# Designing a minibinder for peptide-methionine (R)-S-oxide reductase

The target is peptide-methionine (R)-S-oxide reductase from a Vulcanimicrobiota bacterium.

Target sequence: MTRVQMLVGAAALLTTASSVKLAHAAERYAVAMSPAAWLRKLGPARYAILREGGTEAPYSSPLDKEFAVGTYLCAGCNQAAFSSTTKYHAGEGWPSFWNVLPGAVRFQKDYQLLGEVRTEVHCSRCGGHLGHRFHDGPQPTGLRYCIDGLALRFIPRHDAGRG

Starting binder: MSEEEFEREMAALREARRTIKRQIEELEGKEELAESQEVYYDFLKFSYKVVELLLSMSLEEFEERAEEEFERLIRENRAVLERYMKFPWP

Co-folded model of the target and the binder:
Amino acid sequence: MTRVQMLVGAAALLTTASSVKLAHAAERYAVAMSPAAWLRKLGPARYAILREGGTEAPYSSPLDKEFAVGTYLCAGCNQAAFSSTTKYHAGEGWPSFWNVLPGAVRFQKDYQLLGEVRTEVHCSRCGGHLGHRFHDGPQPTGLRYCIDGLALRFIPRHDAGRG
Amino acid sequence: MSEEEFEREMAALREARRTIKRQIEELEGKEELAESQEVYYDFLKFSYKVVELLLSMSLEEFEERAEEEFERLIRENRAVLERYMKFPWP
């Protein structure tokens, strides 16, 4: 524990990805690759989120401010995960949705060193970490899917401006 | 640990220092910070202290004192760390 605490402090942007991956160990996904293949496909920034369970800095993704009509895909496997129709401004610095597309995600409990147990959200097709679900969201669901923008790719409905 | 391992760790810490410093400067350039940014900013400043401490050490000092000094920084910054760990990150 003390040595883990040293590593946490030394790697300020590092997250506790291993607990999420250990929780997924028994699950199978339609899209699976070696860690090296995922790293080549995703690049280091997306890999750190989707495969290692990291969290991007608040307000760092342009998708936080994205409200055009369209669909948000898992950046790992291109499965559609969220609709623009459920996106809202939560004011915390990450893309937030009050609902998810049917069957697009699975959930796991996420135990932190301190604080409350959270509900981790990952892609049902590739297992890529997307973010967490909370119960402080707006009607009609009361849910907040707080999602890393690096875990998503946005496809505008009219293909007008990919940006 | 070997000298080669130590130098690899120091290189990683120098890279982390550059990244942390850039992010601190970006946040300090803003007129206001949201709560998520305040929590993250305080954590970045703590992380910078840790990285600077470790980078100041020789291999011998690292092997002898790094863990104790890191634990001291954790104790001195407990409120910052608790706030960071309790915050509902995605």
């Amino acid at each position: 524990m003390t040595r883990v605490q040293m590593l946490v402090g030394a790697a300020a942007l590092l997250t506790t990805a291993s607990s999420v991956k250990l929780a997924h160990a028994a699950e199978r996904y339609a899209v699976a690759m070696s860690p090296a293949a995922w790293l080549r496909k995703l690049g280091p920034a997306r890999y750190a989120i989707l495969r290692e369970g990291g969290t991007e800095a608040p307000y760092s993704s342009p998708l936080d401010k994205e409200f055009a009509v369209g669909t948000y895909l898992c950046a790992g496997c291109n499965q559609a995960a969220f609709s623009s129709t459920t996106k809202y401004h939560a004011g915390e610095g990450w893309p937030s949705f009050w609902n998810v597309l049917p069957g697009a995600v699975r959930f796991q409990k996420d135990y932190q060193l301190l604080g409350e147990v959270r509900t981790e959200v990952h892609c049902s097709r590739c297992g890529g970490h997307l973010g967490h679900r909370f119960h402080d969201g707006p009607q009609p669901t009361g849910l907040r899917y707080c999602i890393d923008g690096l875990a998503l790719r946005f496809i505008p409905r009219h293909d007008a401006g990919r940006g | 640990m070997s000298e080669e391992e130590f130098e690899r760790e120091m290189a990683a810490l120098r890279e982390a220092r550059r990244t942390i410093k850039r992010q601190i400067e970006e946040l300090e350039g803003k007129e206001e910070l949201a709560e998520s940014q305040e929590v993250y900013y305080d954590f970045l400043k703590f992380s910078y202290k840790v990285v600077e401490l470790l980078l100041s050490m020789s291999l011998e000092e690292f092997e002898e004192r790094a863990e104790e000094e890191f634990e001291r920084l954790i104790r001195e910054n407990r409120a910052v760390l608790e706030r960071y760990m309790k915050f509902p990150w995605p």

All structures and effects described here are predicted by computer, and none has been measured in the laboratory.

## The binder's tail and helices

Binder Pro90 packs against target Thr55, Trp94, Cys146 and Asp148, and its backbone hydrogen-bonds to Thr55 and His132. Binder Ser47 has no stable contact. What does S47L+P90H do?

Prediction: The mutant is predicted to bind far worse than its parent, the starting design, and has no reliable pose. Histidine may fit proline's niche poorly, though either mutation could be responsible.

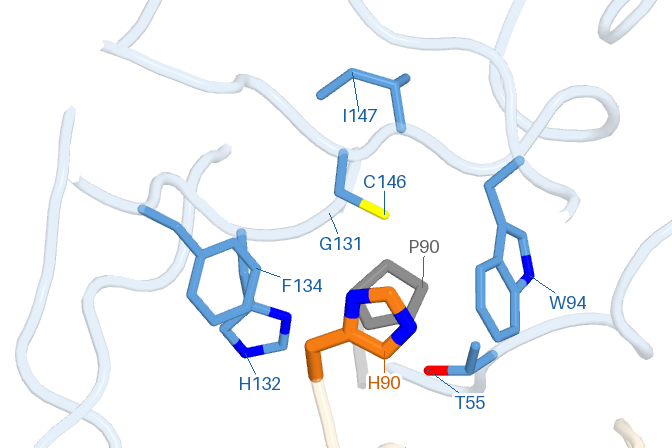
P90H is shown near target Thr55, Trp94 and Cys146, with the old side chain gray, the new one orange and target residues blue. Each close-up shows one of several predicted models, with close polar atoms joined by dashes; the discussion ignores those that don't recur across predictions.

What follows from L13F+E82P+K86L, when binder Leu13 lacks a steady partner, Glu82 rests on target Leu114, and Lys86 grazes target Gly115?

Prediction: Predicted binding is much weaker, with no dependable placement. Proline may disrupt the binder's third helix.

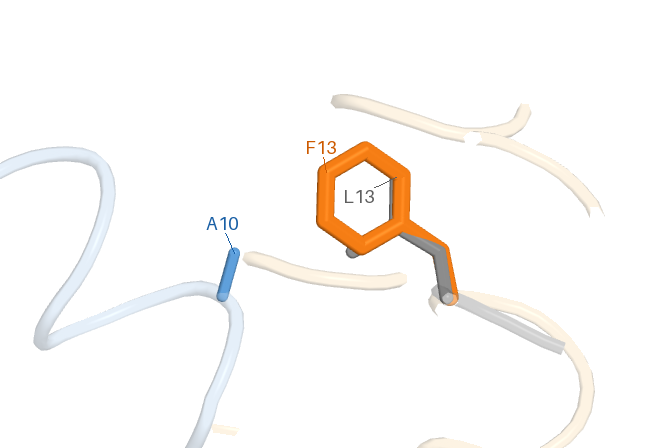
L13F is overlaid on the parent's pose near target Ala10.

Binder Tyr40 lies against target Ala57 and Pro58, and binder Pro88 against target Phe134. How does Y40F+P88W fare?

Prediction: The pair is predicted to diminish binding sharply, leaving the pose uncertain. Losing a hydroxyl or replacing a rigid proline with a bulky residue could each matter.

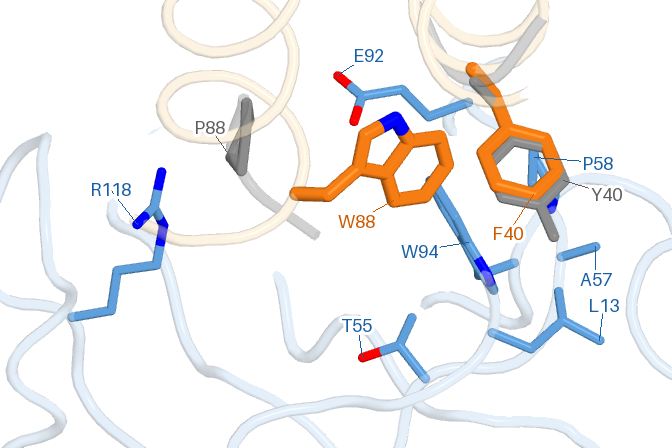
Y40F+P88W is overlaid on the parent's pose near target Ala57, Pro58 and Trp94.

Binder Trp89 touches target Pro58 and Trp94, while binder Ser47 and Glu63 make no lasting contact. Does S47A+E63K+W89H change binding?

Prediction: Predicted binding is about the same, and the parent stays. His89 keeps target Trp94 and adds a backbone hydrogen bond to target Arg118, while Ala47 meets target Leu14. Such gains may offset losses, including Pro90's bond to target His132.

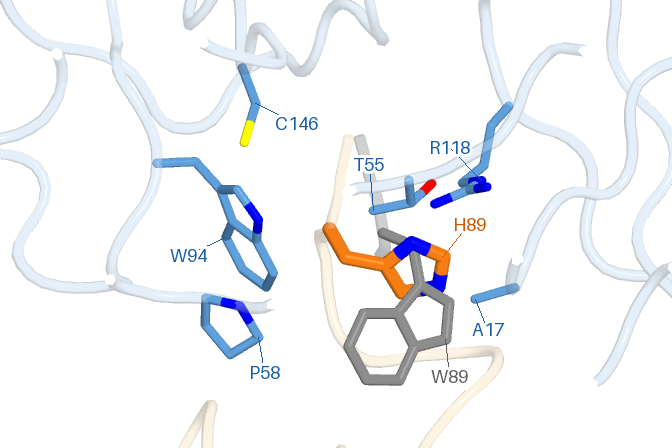
W89H is shown with target Pro58, Trp94 and Arg118.

What about A16G+E67Y+F70M, where only Glu67 of the three binder residues brushes the target, at Arg3?

Prediction: Predicted binding is essentially unchanged, and the mutations are dropped. Tyr67 packs against target Arg3 and Leu7, and Met70 against that same leucine, so extra contact need not help.

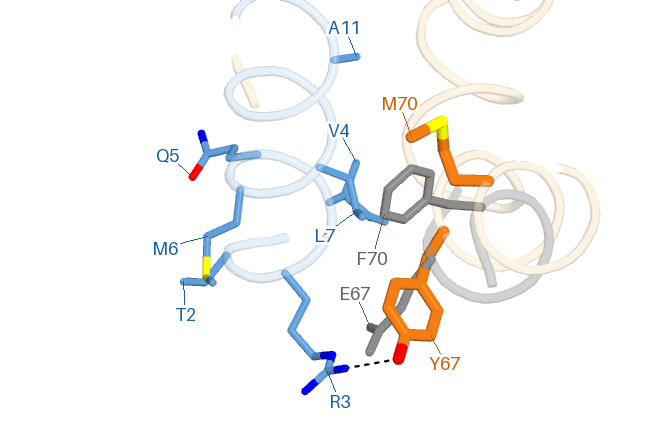
E67Y+F70M is shown with target Arg3, Met6 and Leu7.

Binder Gln37 contacts target Pro58 and Tyr59, binder Phe87 contacts target Trp94, and binder Phe43 has no steady partner. What does Q37E+F43K+F87M do?

Prediction: This mutant is predicted to bind better and becomes the parent. The pose shifts, and Lys43 hydrogen-bonds to the backbone of target Leu14. Glu37 keeps target Tyr59, Met87 keeps target Trp94, and the backbones of binder Met85 and Met87 bond to target Arg118. These new bonds plausibly outweigh the contacts lost, but no single mutation can be credited.

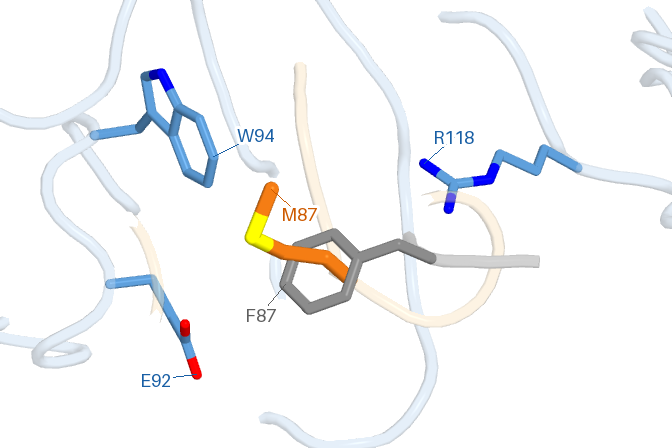
F87M is shown with target Glu92, Trp94 and Arg118.

## Around target Leu14, Tyr59 and Arg118

Binder Ser47 now bonds to target Leu14's backbone and touches target Thr15. Binder Met85 and Trp89 both bond through their backbones to target Arg118, and together cover target Trp94, Gln112, Leu113 and His132. How does S47L+M85N+W89K compare?

Prediction: Predicted binding is weaker. Leu47 touches target Leu14 without the hydrogen bond, Asn85 loses methionine's packing, and Lys89 puts a positive charge near target Arg118, probably repelling it.

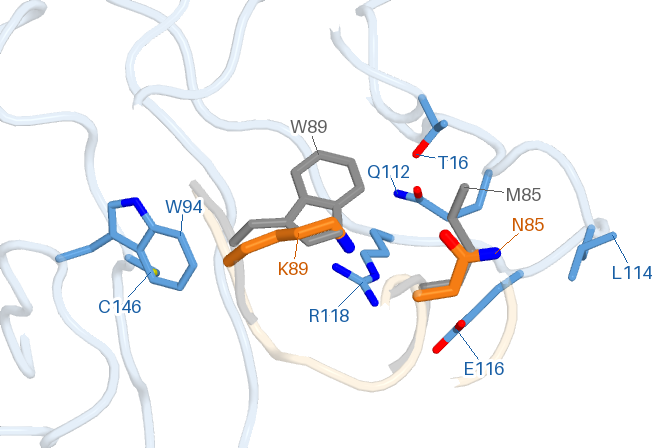
W89K+M85N is shown with target Trp94, Gln112 and Arg118.

With binder Glu9 against target Val8 and binder Val51 against target Thr15, what is the effect of E9A+V51T?

Prediction: The mutant is predicted to bind worse. Ala9 loses contact, and Thr51 meets target Leu14 instead. Shorter reach at 9 or added polarity at 51 may be the cost.

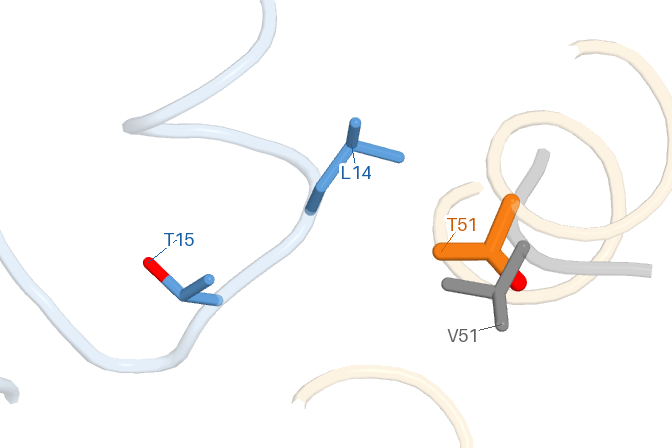
V51T is shown with target Leu14 and Thr15.

Binder Glu37 rests on target Tyr59, while binder Leu54 and Glu82 skim target Ala11 and Leu114, respectively. What happens with E37R+L54I+E82D?

Prediction: Predicted binding is far weaker, and no convincing pose emerges. The charge reversal may be unfavorable, and isoleucine and aspartate generally suit helices less well than the residues they replace.

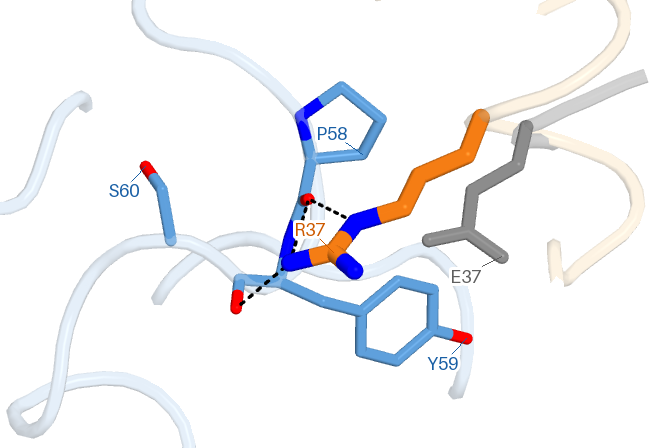
E37R is shown with target Pro58, Tyr59 and Ser60.

Binder Ser47 and Val51 both touch target Thr15, and the serine bonds to target Leu14. What does S47Q+V51L do?

Prediction: It is predicted to diminish binding greatly. Gln47 packs against target Leu14 without the bond, Leu51 disengages, and binder Met87 leaves target Trp94. Larger side chains may crowd this patch.

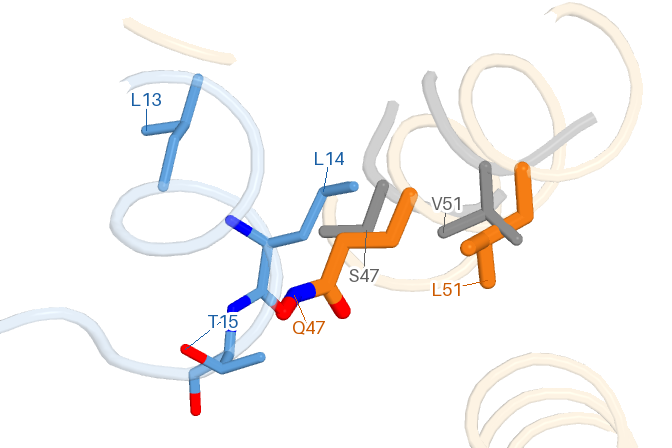
S47Q+V51L is shown with target Leu13, Leu14 and Thr15.

How does S2G+E5D+S47I fare, changing that same serine along with binder Ser2, which has no stable contact, and Glu5, which grazes target Gln5?

Prediction: It is predicted to bind worse. The binder shifts, with Ile47 against target Ala12. Its first helix gains contacts with target Thr2 and Val4, but Met87 again loses target Trp94, suggesting that position 47 prefers something small.

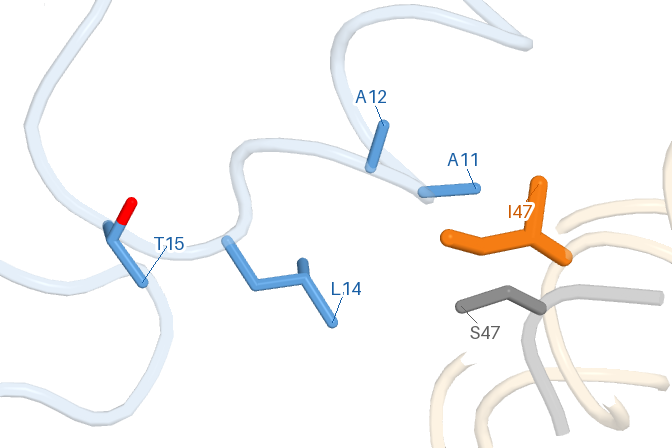
S47I is shown with target Ala12, Leu14 and Thr15.

Binder Tyr40 covers target Ala57 and Pro58, binder Tyr84 brushes target Arg118, and binder Pro88 nestles among target Glu92, Phe134 and Arg144. What follows from Y40V+Y84W+P88K?

Prediction: Predicted binding is much weaker, despite a salt bridge from Lys88 to target Asp136. Val40 loses target Ala57, and binder Trp89 loses its bond to target Arg118. A charge pair apparently cannot make up for the poorer fit.

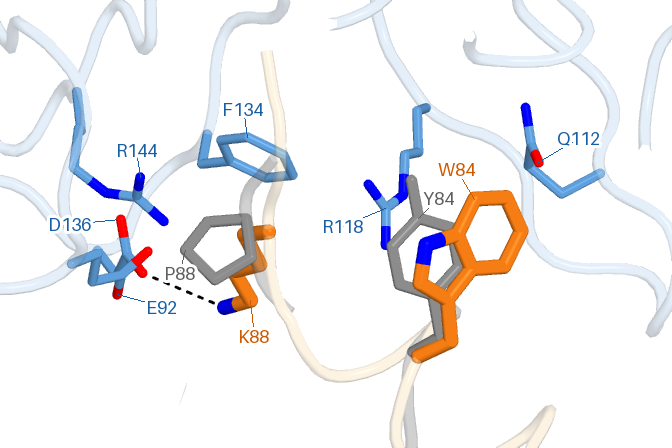
P88K+Y84W is shown with target Arg118, Phe134, Asp136 and Arg144.

## The binder's first helix

Binder Glu9 and Leu13 both lie against target Val8. What does E9R+L13A do?

Prediction: The mutant is predicted to bind far worse and cannot be placed reliably. Lost hydrophobic bulk, reversed charge or both may explain this.

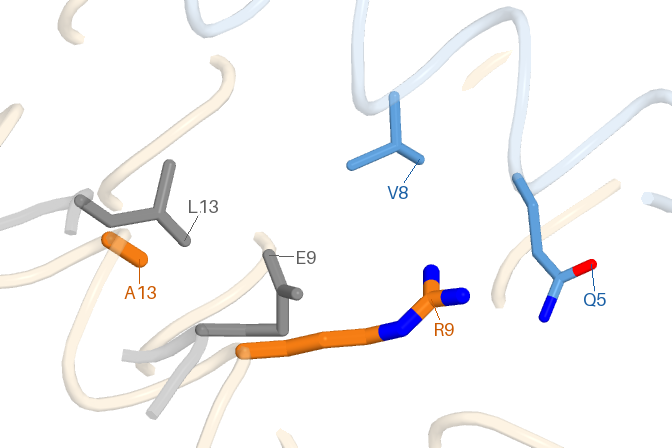
E9R+L13A is shown with target Gln5 and Val8.

Neither Glu15 nor Thr19 of the binder consistently touches the target. How does E15A+T19E compare?

Prediction: The pair is predicted to boost binding and is carried forward in the new parent. Neither new residue makes a steady contact, so contacts do not explain the gain. Helix stabilization is one possibility.

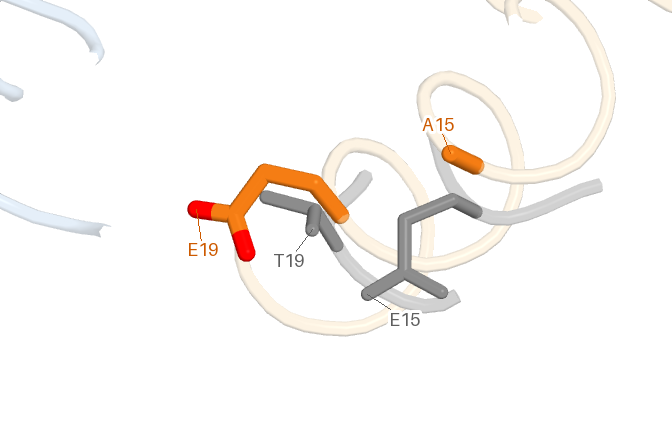
T19E+E15A is shown, with no target residue near enough to draw.

## Around target Glu92 and Trp94

Binder Met85 packs along target Gln112, Leu113 and Glu116, binder Pro88 against target Phe134, and binder Trp89 against target Trp94, Arg118 and His132. What happens with M85R+P88D+W89H?

Prediction: Predicted binding is far weaker. Asp88 forms a salt bridge with target Arg144 but approaches the negative target Asp136. Arg85 and His89 pack less extensively, and binder positions 85 and 87 lose their bonds to target Arg118, which probably loosens the tail.

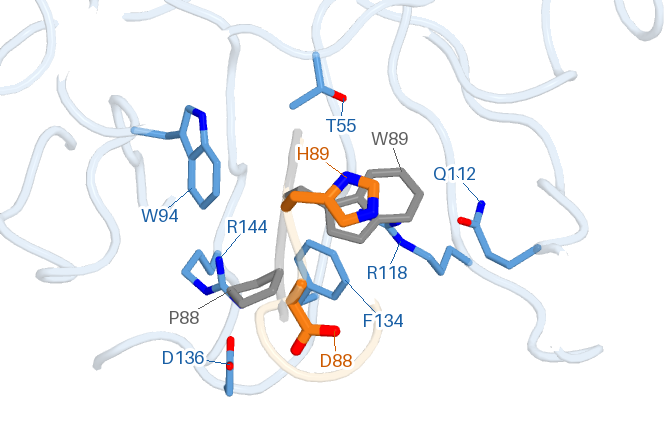
W89H+P88D is shown with target Trp94, Arg118, Asp136 and Arg144.

Binder Ser36 touches target Pro58 and bonds to target Glu92's backbone. Binder Phe46 rests on target Leu13, and binder Tyr84 skims target Arg118. What does S36A+F46R+Y84M do?

Prediction: The mutant is predicted to bind much worse, with no trustworthy pose. Alanine lacks serine's hydroxyl and arginine brings charge to a nonpolar contact, so either could contribute.

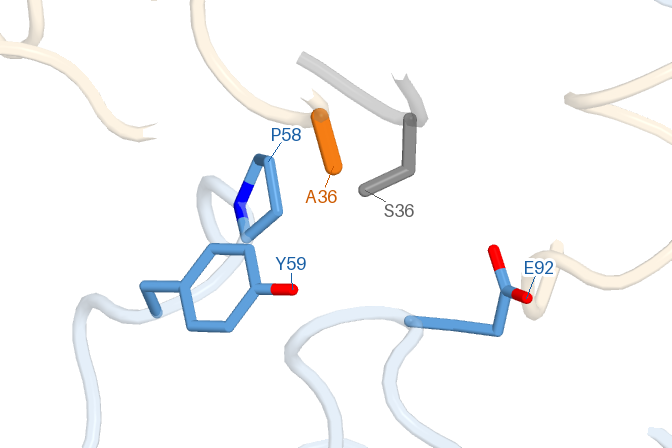
S36A is shown with target Pro58, Tyr59 and Glu92.

## The whole interface

The best design carries E15A+T19E+Q37E+F43K+F87M and is predicted to bind far better than the start, with a confidently modelled interface.

Final binder: MSEEEFEREMAALRAARREIKRQIEELEGKEELAESEEVYYDKLKFSYKVVELLLSMSLEEFEERAEEEFERLIRENRAVLERYMKMPWP

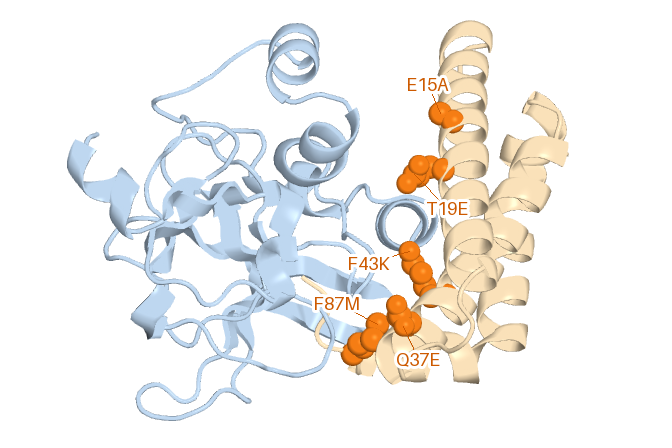
The final complex shows the target in pale blue and the binder in pale orange, with mutated side chains as orange spheres.

Because the mutations came in groups, the preferences of single positions are inferences. The predictions favor a largely nonpolar binder tail: Met85, Met87, Pro88, Trp89 and Pro90 pack around target Trp94, Leu113 and Phe134, with backbone hydrogen bonds to target Arg118.

On the binder's second helix, they favor hydrogen-bond donors at 36 and 43, glutamate at 37, aromatics at 40 and 46, a small residue at 47 and valine at 51. On the first, they favor keeping Glu9 and Leu13 alongside Ala15 and Glu19.

They argue against bulk at binder position 47, charged replacements at 85, 88 and 89, proline within the third helix, and trading close packing for an isolated salt bridge.